# Minibinder designs against ATP synthase subunit delta

The target was ATP synthase subunit delta from Clostridium sp.

Target sequence: MPMEALREAAELVHTEPKLMQALADPEIYIEEKYAVIDRLFPEQTRNFIKLLCRQSEIQELDGITEAYQQYLDAHRRVLKATIYYVTPPDEKQLAGIEAFLKRQYQAEQVELRQVQNRDLIGGFVLEAEGQEYDWSLRGRLNNLTNELSRR

Starting binder sequence: MTKKELKKELKELEKEFQKFLEKKEDEFEKKHGIEFMSEEWWDYMVKSEEVKGLEALYEDNEEDKKIVKEFEKKFLKLLKELN

The two are predicted to dock like this:
């Protein structure tokens, strides 16, 4: 089901409040809801909208649309990541990072931001998908300092 | 020591540590047959996540672990004196 068609369906319900009322109304026969859906909704969404009506979940359409967008973003195959370093990676090393990220996160393409950070002292930090791989001396020293402060 | 002198010593220590890391990176490549920061290298580092990053370069060598501990002591001393 195309995301664009699902967005059109959600927008239709937002611009027509009486349509939401009708589709959510348990007093309306399901066959009447189906006839309305077949007239007004994008063809690719009709079976999905009908399912939501059968399950009494049509009011959740906005939340479901948002979750589906997040699911598509996770499978969009373009990964955004950042590499922090002291010494810039050469082209061969950058290719290795991108190949790893593509395979680790099942991405088709990688948008790798390169940021020099001499405060790392040595090593590097790779950030991707909310994960941080801190291989820097600064990170290790910070952990040691935090341990001393807890005493 | 002056604040300027402490910053100079810190910078020299950083250079020494980077040279040590480069040596360990070369040794890692020879030991495992994989190039530094290659796809295979990254796979190894992620698989070794319990090994905590940099330690993967020297964890199997007691002498290297002692050398790193000495670097850490020197860094902590200099950073404390800068404050």

All structures and changes in binding described here were predicted by computation, and none was confirmed by measurement.

## Helix 2 and its flanking loops

The first design carried p.Glu39Arg/p.Val46Ile. Binder Glu39, in helix 2, had formed a salt bridge with target Arg103 and touched Ala99 and Phe100, while the binder's loop residue Val46 lay against target Phe100 and Tyr133. Computed binding went down, and the starting binder remained the incumbent. The complex could not be placed reliably. Charge repulsion from target Arg103 was a plausible cause, although neither mutation was isolated.

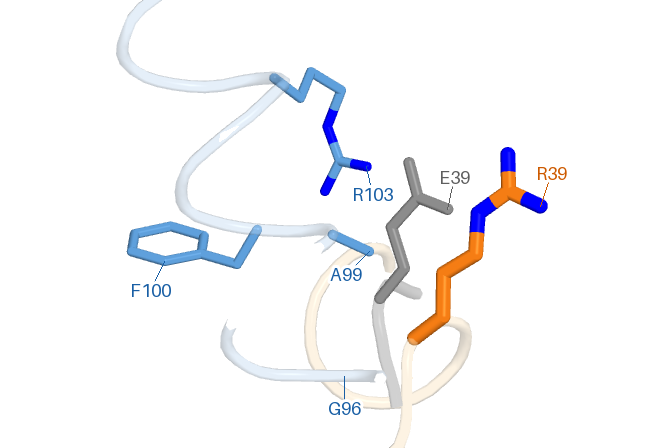
The site of p.Glu39Arg near target Ala99, Phe100 and Arg103, with the old side chain gray, the new one orange and target residues blue. Here and below, any dashes link polar atoms that lie close in one sampled model; the text counts only contacts that most of the models share.

Next came p.Met37Tyr/p.Met45Trp. Binder Met37, in the loop before helix 2, had touched target Pro89, Gln93 and Ile97, and Met45, within the helix, had met target Trp135. Predicted binding was essentially unchanged, so the incumbent stayed. Tyr37 traded target Pro89 for Phe124 and made a backbone hydrogen bond with Ile97, while Trp45 kept the Trp135 contact. The larger rings seemed to be accommodated together without net benefit.

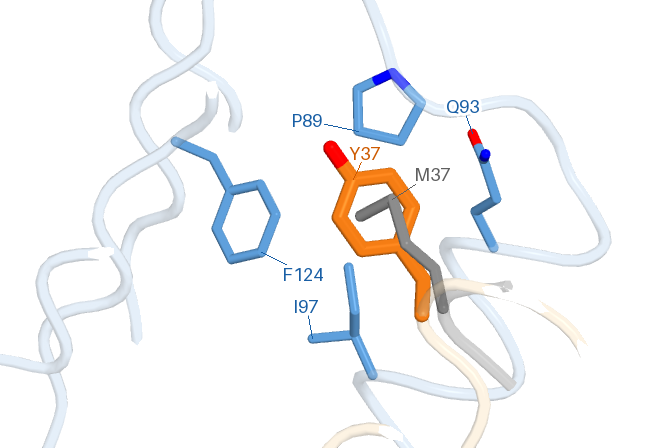
Mutation p.Met37Tyr beside target Pro89, Gln93, Ile97 and Phe124.

## Helix 3 and the loop before it

In p.Ser48Gly/p.Leu54Phe, the binder's loop residue Ser48 had lacked a stable target contact, and Leu54 in helix 3 had rested on target Leu137. This design was a better predicted binder and became the incumbent. Phe54 spread across target Trp135, Ser136, Leu137 and Arg140, Gly48 grazed Gln104, and binder Val51 gained target Tyr133. Broader aromatic coverage, a more pliable loop or both may have helped.

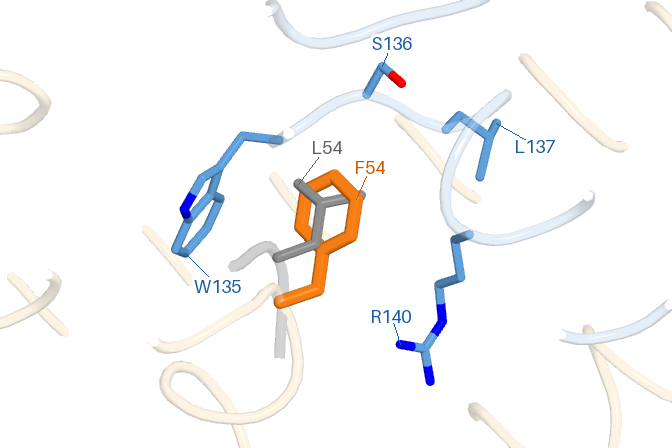
Mutation p.Leu54Phe with target Trp135, Ser136, Leu137 and Arg140.

The mutation p.Gly48Asn replaced that loop glycine, which had only brushed target Gln104. By the model, the design was far less likely to bind, and it was dropped. No dependable pose emerged. The loop may have needed glycine's backbone freedom or small size, although serine had served in the starting binder.

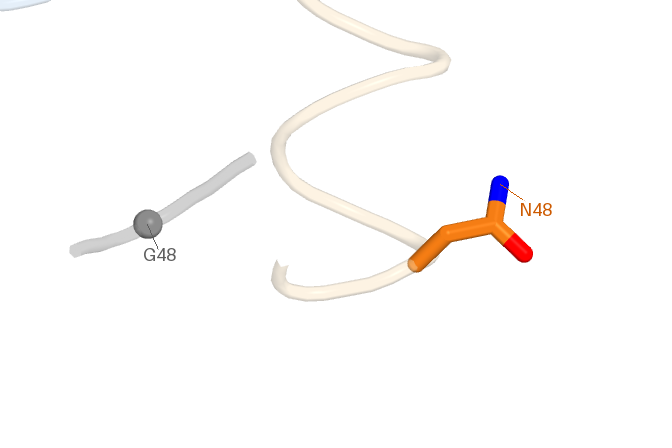
Mutation p.Gly48Asn overlaid on the incumbent's pose, with no target residue near enough to be drawn.

## Helix 1

The mutation p.Glu14Asp shortened a helix 1 side chain that had lain against target Ile121. Predicted binding was much weaker, and the incumbent was kept. The binder's placement became uncertain. Since the charge was preserved, lost reach or aspartate's poorer fit in a helix was the likelier explanation.

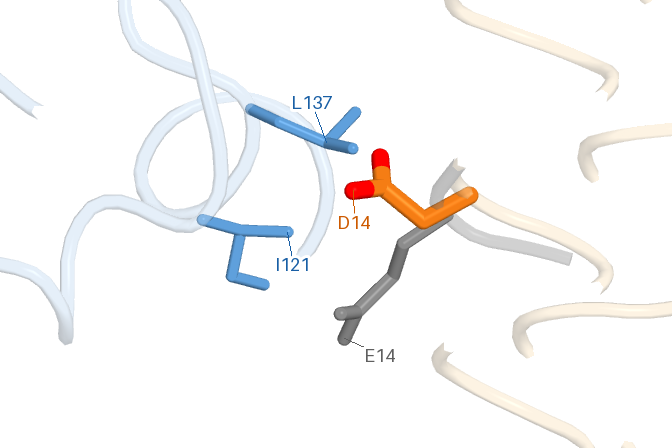
Mutation p.Glu14Asp laid onto the incumbent's pose, near target Ile121 and Leu137.

## The loops around helix 2

With p.Phe36Tyr, a hydroxyl was added to a binder loop residue that had lightly touched target Gln93 and Phe124. The change was computed to be unfavorable and was discarded. Tyr36 settled against target Phe124, but its hydroxyl found no hydrogen-bond partner on the target. Partly burying an unpaired polar group may have outweighed the closer packing.

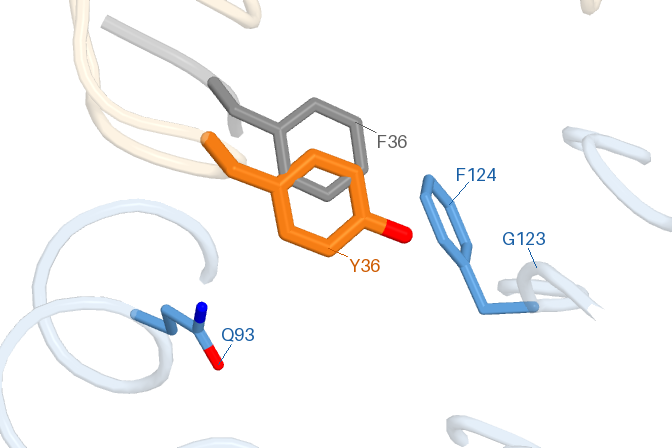
Mutation p.Phe36Tyr next to target Gln93, Gly123 and Phe124.

The design p.Val46Met lengthened the binder loop residue that sat on target Phe100 and Tyr133. It was a poorer predicted binder than the incumbent, which stayed. Met46 touched the same rings, so the contacts did not explain the loss. A compact valine may have suited the space better than a long, flexible chain.

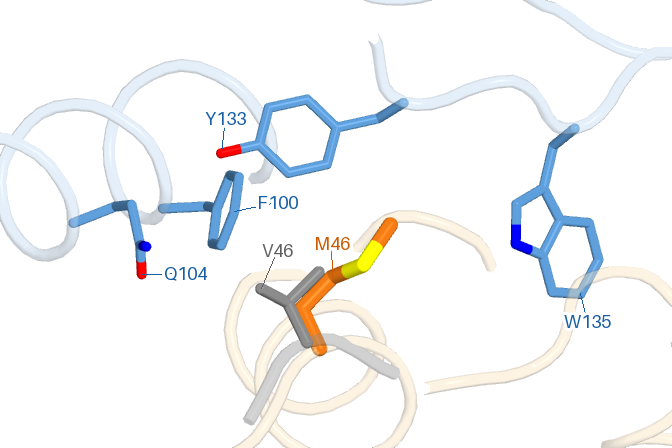
Mutation p.Val46Met among target Phe100, Gln104, Tyr133 and Trp135.

In p.Met37Asp, an acid replaced the loop methionine that had packed against target Gln93, Ile97 and Phe124. Computed binding fell steeply, and the mutation was set aside. The model gave no trustworthy arrangement of the chains. A short, charged side chain probably could not cover this largely hydrophobic patch and would have been costly to strip of water.

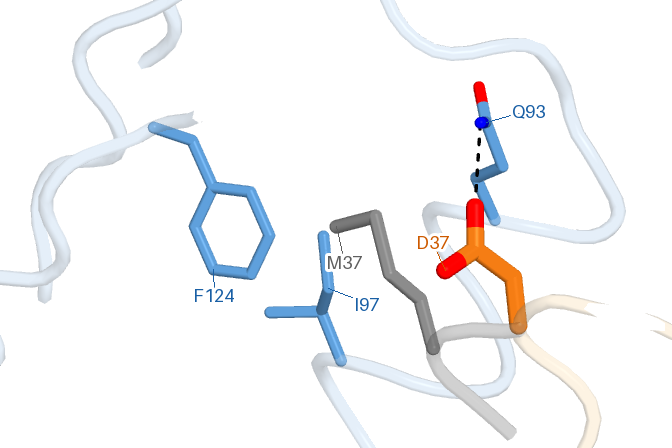
Mutation p.Met37Asp facing target Gln93, Ile97 and Phe124.

## Helix 1 near target Leu137

The mutation p.Phe17Gln put a polar side chain in place of a helix 1 ring that had leaned on target Leu137. Predicted binding was much stronger, making this design the incumbent. Gln17 still touched Leu137, and binder Glu14, Gln18 and Glu35 gained packing against target Leu141, Ile121 and Lys92, respectively. Binder Val46 lost target Tyr133. The slimmer residue may have let helix 1 seat more closely.

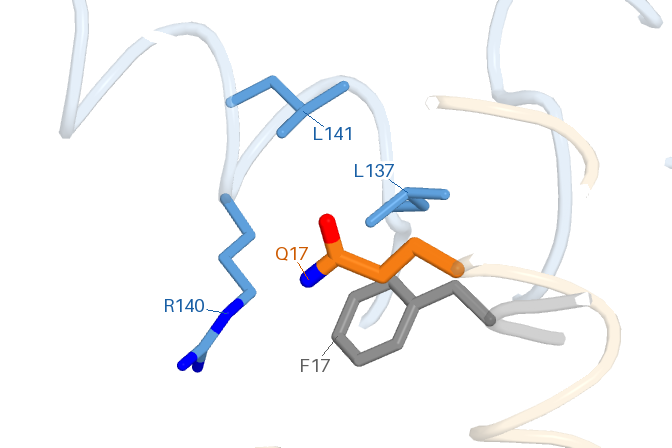
Mutation p.Phe17Gln with target Leu137, Arg140 and Leu141.

One helical turn along, p.Leu21Ala trimmed a binder residue that had only skimmed target Leu137. This was computed to be strongly unfavorable, and Leu21 was retained. Ala21 made no lasting target contact, binder Gln18 lost its packing on target Ile121, and binder Phe36 lost target Gln93 and Trp135. The spread of these effects suggested that Leu21 supported the binder's own structure.

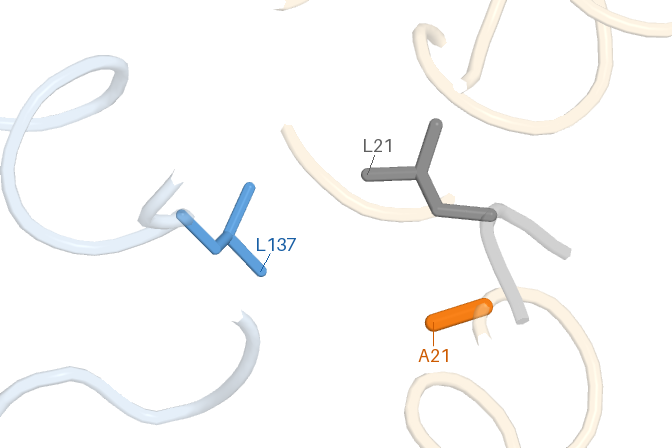
Mutation p.Leu21Ala near target Leu137.

## Helix 2 and the adjoining loops

The design p.Glu49Asp shortened a residue in the loop after helix 2 that had made no consistent target contact. Computed binding went up, and the design took over as incumbent. Asp49 touched target Gln131, and binder Val46 regained target Tyr133. Hydrogen bonds from binder Phe36, Lys52 and Tyr58 to the target disappeared, so the contacts only partly explained the gain. Aspartate may have suited the loop's shape better.

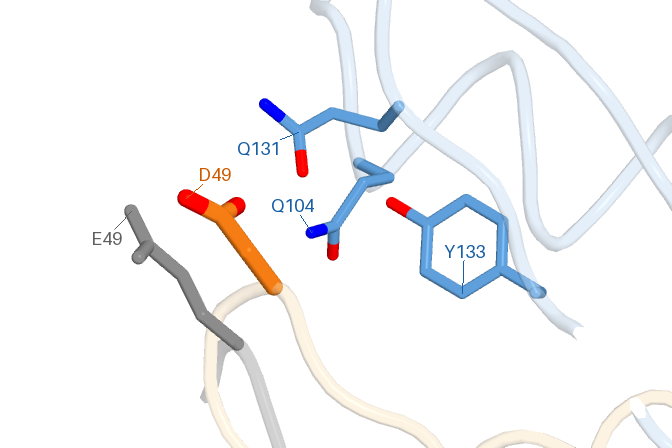
Mutation p.Glu49Asp near target Gln104, Gln131 and Tyr133.

In helix 2, p.Trp42Tyr exchanged the ring that had nestled among target Ile97, Phe100, Phe124 and Leu126. Predicted binding held about level, and the incumbent kept its place. Tyr42 preserved those contacts and added target Gly96 and Trp135, while binder Gly48 lost its backbone hydrogen bond to target Gln104. The hydrophobic site apparently accepted either aromatic residue.

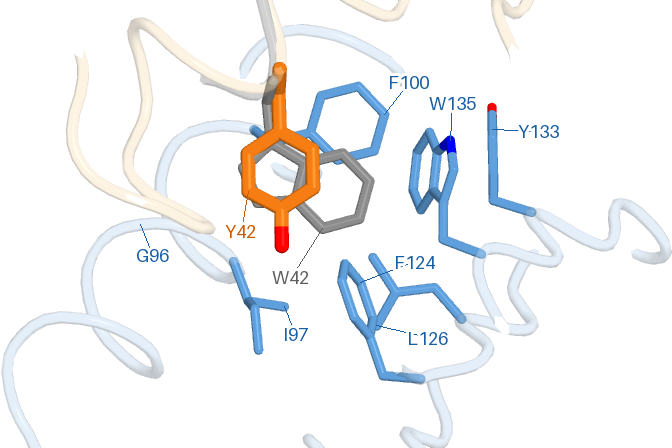
Mutation p.Trp42Tyr amid target Ile97, Phe100, Phe124, Leu126 and Trp135.

The pair p.Glu39Pro/p.Trp41Tyr also lay in helix 2. Binder Glu39 had touched target Ala99 and paired with Arg103, and binder Trp41 had covered target Phe124 and Trp135. The design was a much poorer predicted binder and was not kept. Its pose was unresolved. Losing the salt bridge, constraining the helix with proline or shrinking the ring could each have contributed.

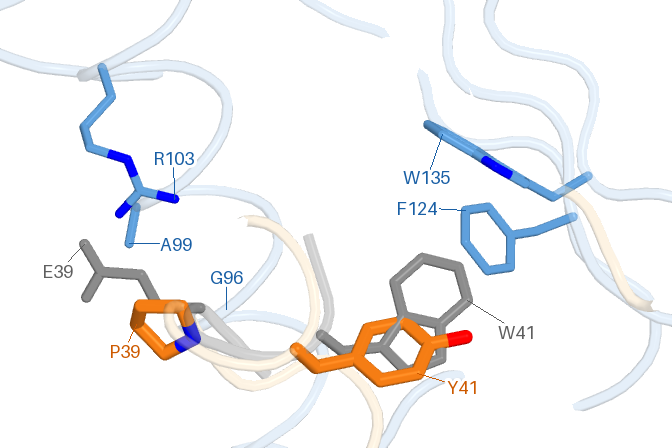
Mutations p.Glu39Pro/p.Trp41Tyr with target Ala99, Arg103, Phe124 and Trp135.

In p.Trp41Phe/p.Gly48Ala, the tryptophan lying on target Phe124 and Trp135 changed along with the glycine whose backbone had hydrogen-bonded to target Gln104. The model made binding far less likely, so the incumbent stood. No reliable complex was obtained. The result fitted the earlier losses involving either position, but could not be assigned to one mutation.

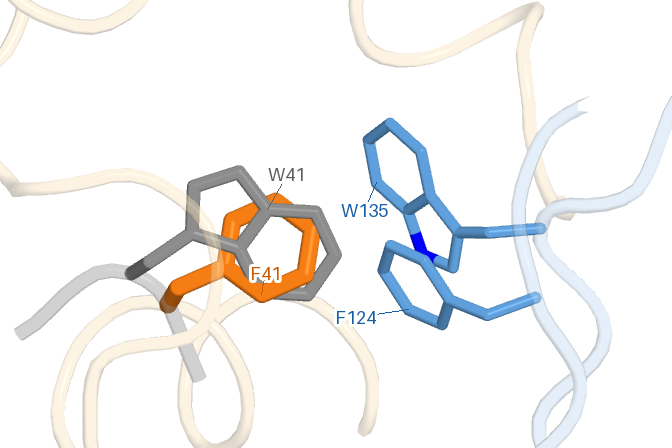
Mutation p.Trp41Phe beside target Phe124 and Trp135.

The mutation p.Met37Tyr was then tried alone, replacing the methionine on target Gln93, Ile97 and Phe124. Computed binding dropped sharply, and Met37 stayed. The binder no longer had a well-defined placement. Tyrosine had been tolerated alongside Trp45 in the starting binder, so its fit probably depended on that partner or on the mutations adopted since.

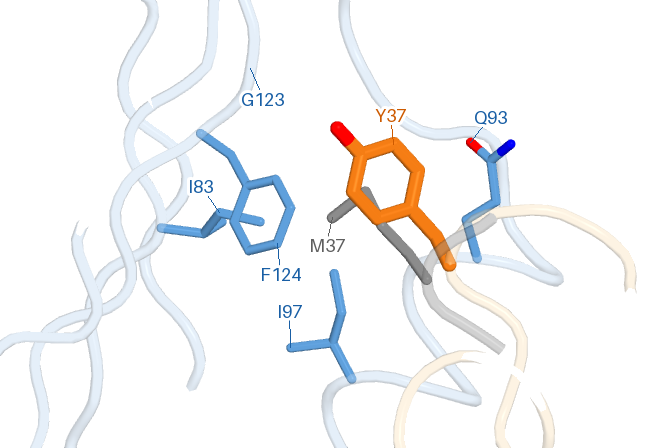
Mutation p.Met37Tyr with target Ile83, Gln93, Ile97 and Phe124.

With p.Glu39Asp, the helix 2 acid that had touched target Ala99 and paired with Arg103 was shortened. Predicted binding was far weaker, and the incumbent remained. Asp39 kept the salt bridge but lost Ala99, and the pose shifted. Binder Glu14 left target Ile121, Arg138 and Leu141 and paired with Arg118 instead. Maintaining the bridge with a shorter side chain may have pulled the binder out of position.

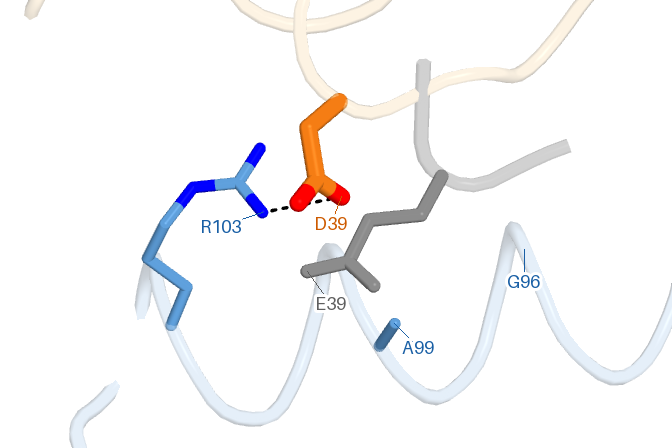
Mutation p.Glu39Asp near target Gly96, Ala99 and Arg103.

## The resulting design and the target's preferences

The best design carried p.Phe17Gln/p.Ser48Gly/p.Glu49Asp/p.Leu54Phe. It was a far better predicted binder than the start, with a confidently modelled interface.

Final binder sequence: MTKKELKKELKELEKEQQKFLEKKEDEFEKKHGIEFMSEEWWDYMVKGDEVKGFEALYEDNEEDKKIVKEFEKKFLKLLKELN

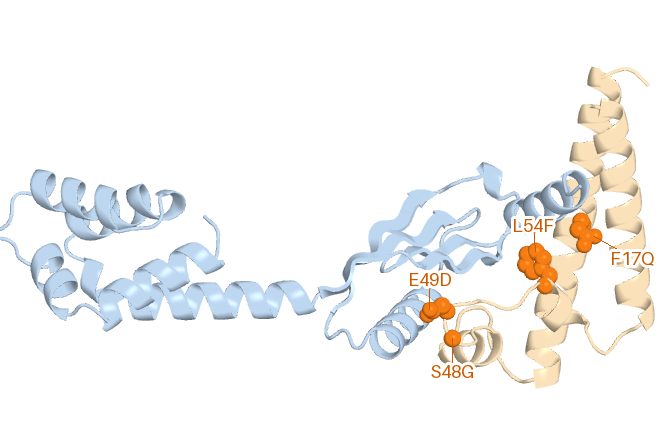
The whole final complex, with the target pale blue, the binder pale orange and side chains that differ from the start as orange spheres.

The predictions favored hydrophobic coverage of target Ile97, Phe100, Phe124, Leu126, Tyr133 and Trp135. On the binder, that meant Phe36, a flexible Met37, an aromatic residue at 42 (tryptophan or tyrosine) and a compact Val46. Trp41 and Phe54 also lay on target Trp135, though neither position was varied alone. Binder Phe71, Phe75, Leu76 and Leu79 extended the interface along target Leu141 to Leu148 and went untested.

Around this surface, the models paired binder acids with target bases: Glu14 with Arg138, Glu35 with Lys92, Glu39 and Asp43 with Arg103, and Glu55 and Glu72 with Arg140. Glutamate's length appeared to matter at binder positions 14 and 39, whereas the loop preferred aspartate at 49, next to Gly48. In helix 1, the predictions favored glutamine over phenylalanine at 17, with Leu21 intact.

They argued against shortening binder residues 14, 21 or 39, adding a hydroxyl at 36, lengthening 46, or placing aspartate or, on its own, tyrosine at 37. Every design that replaced Gly48 or Trp41, or removed the negative charge at 39, also had weaker predicted binding, although most of those carried a second mutation.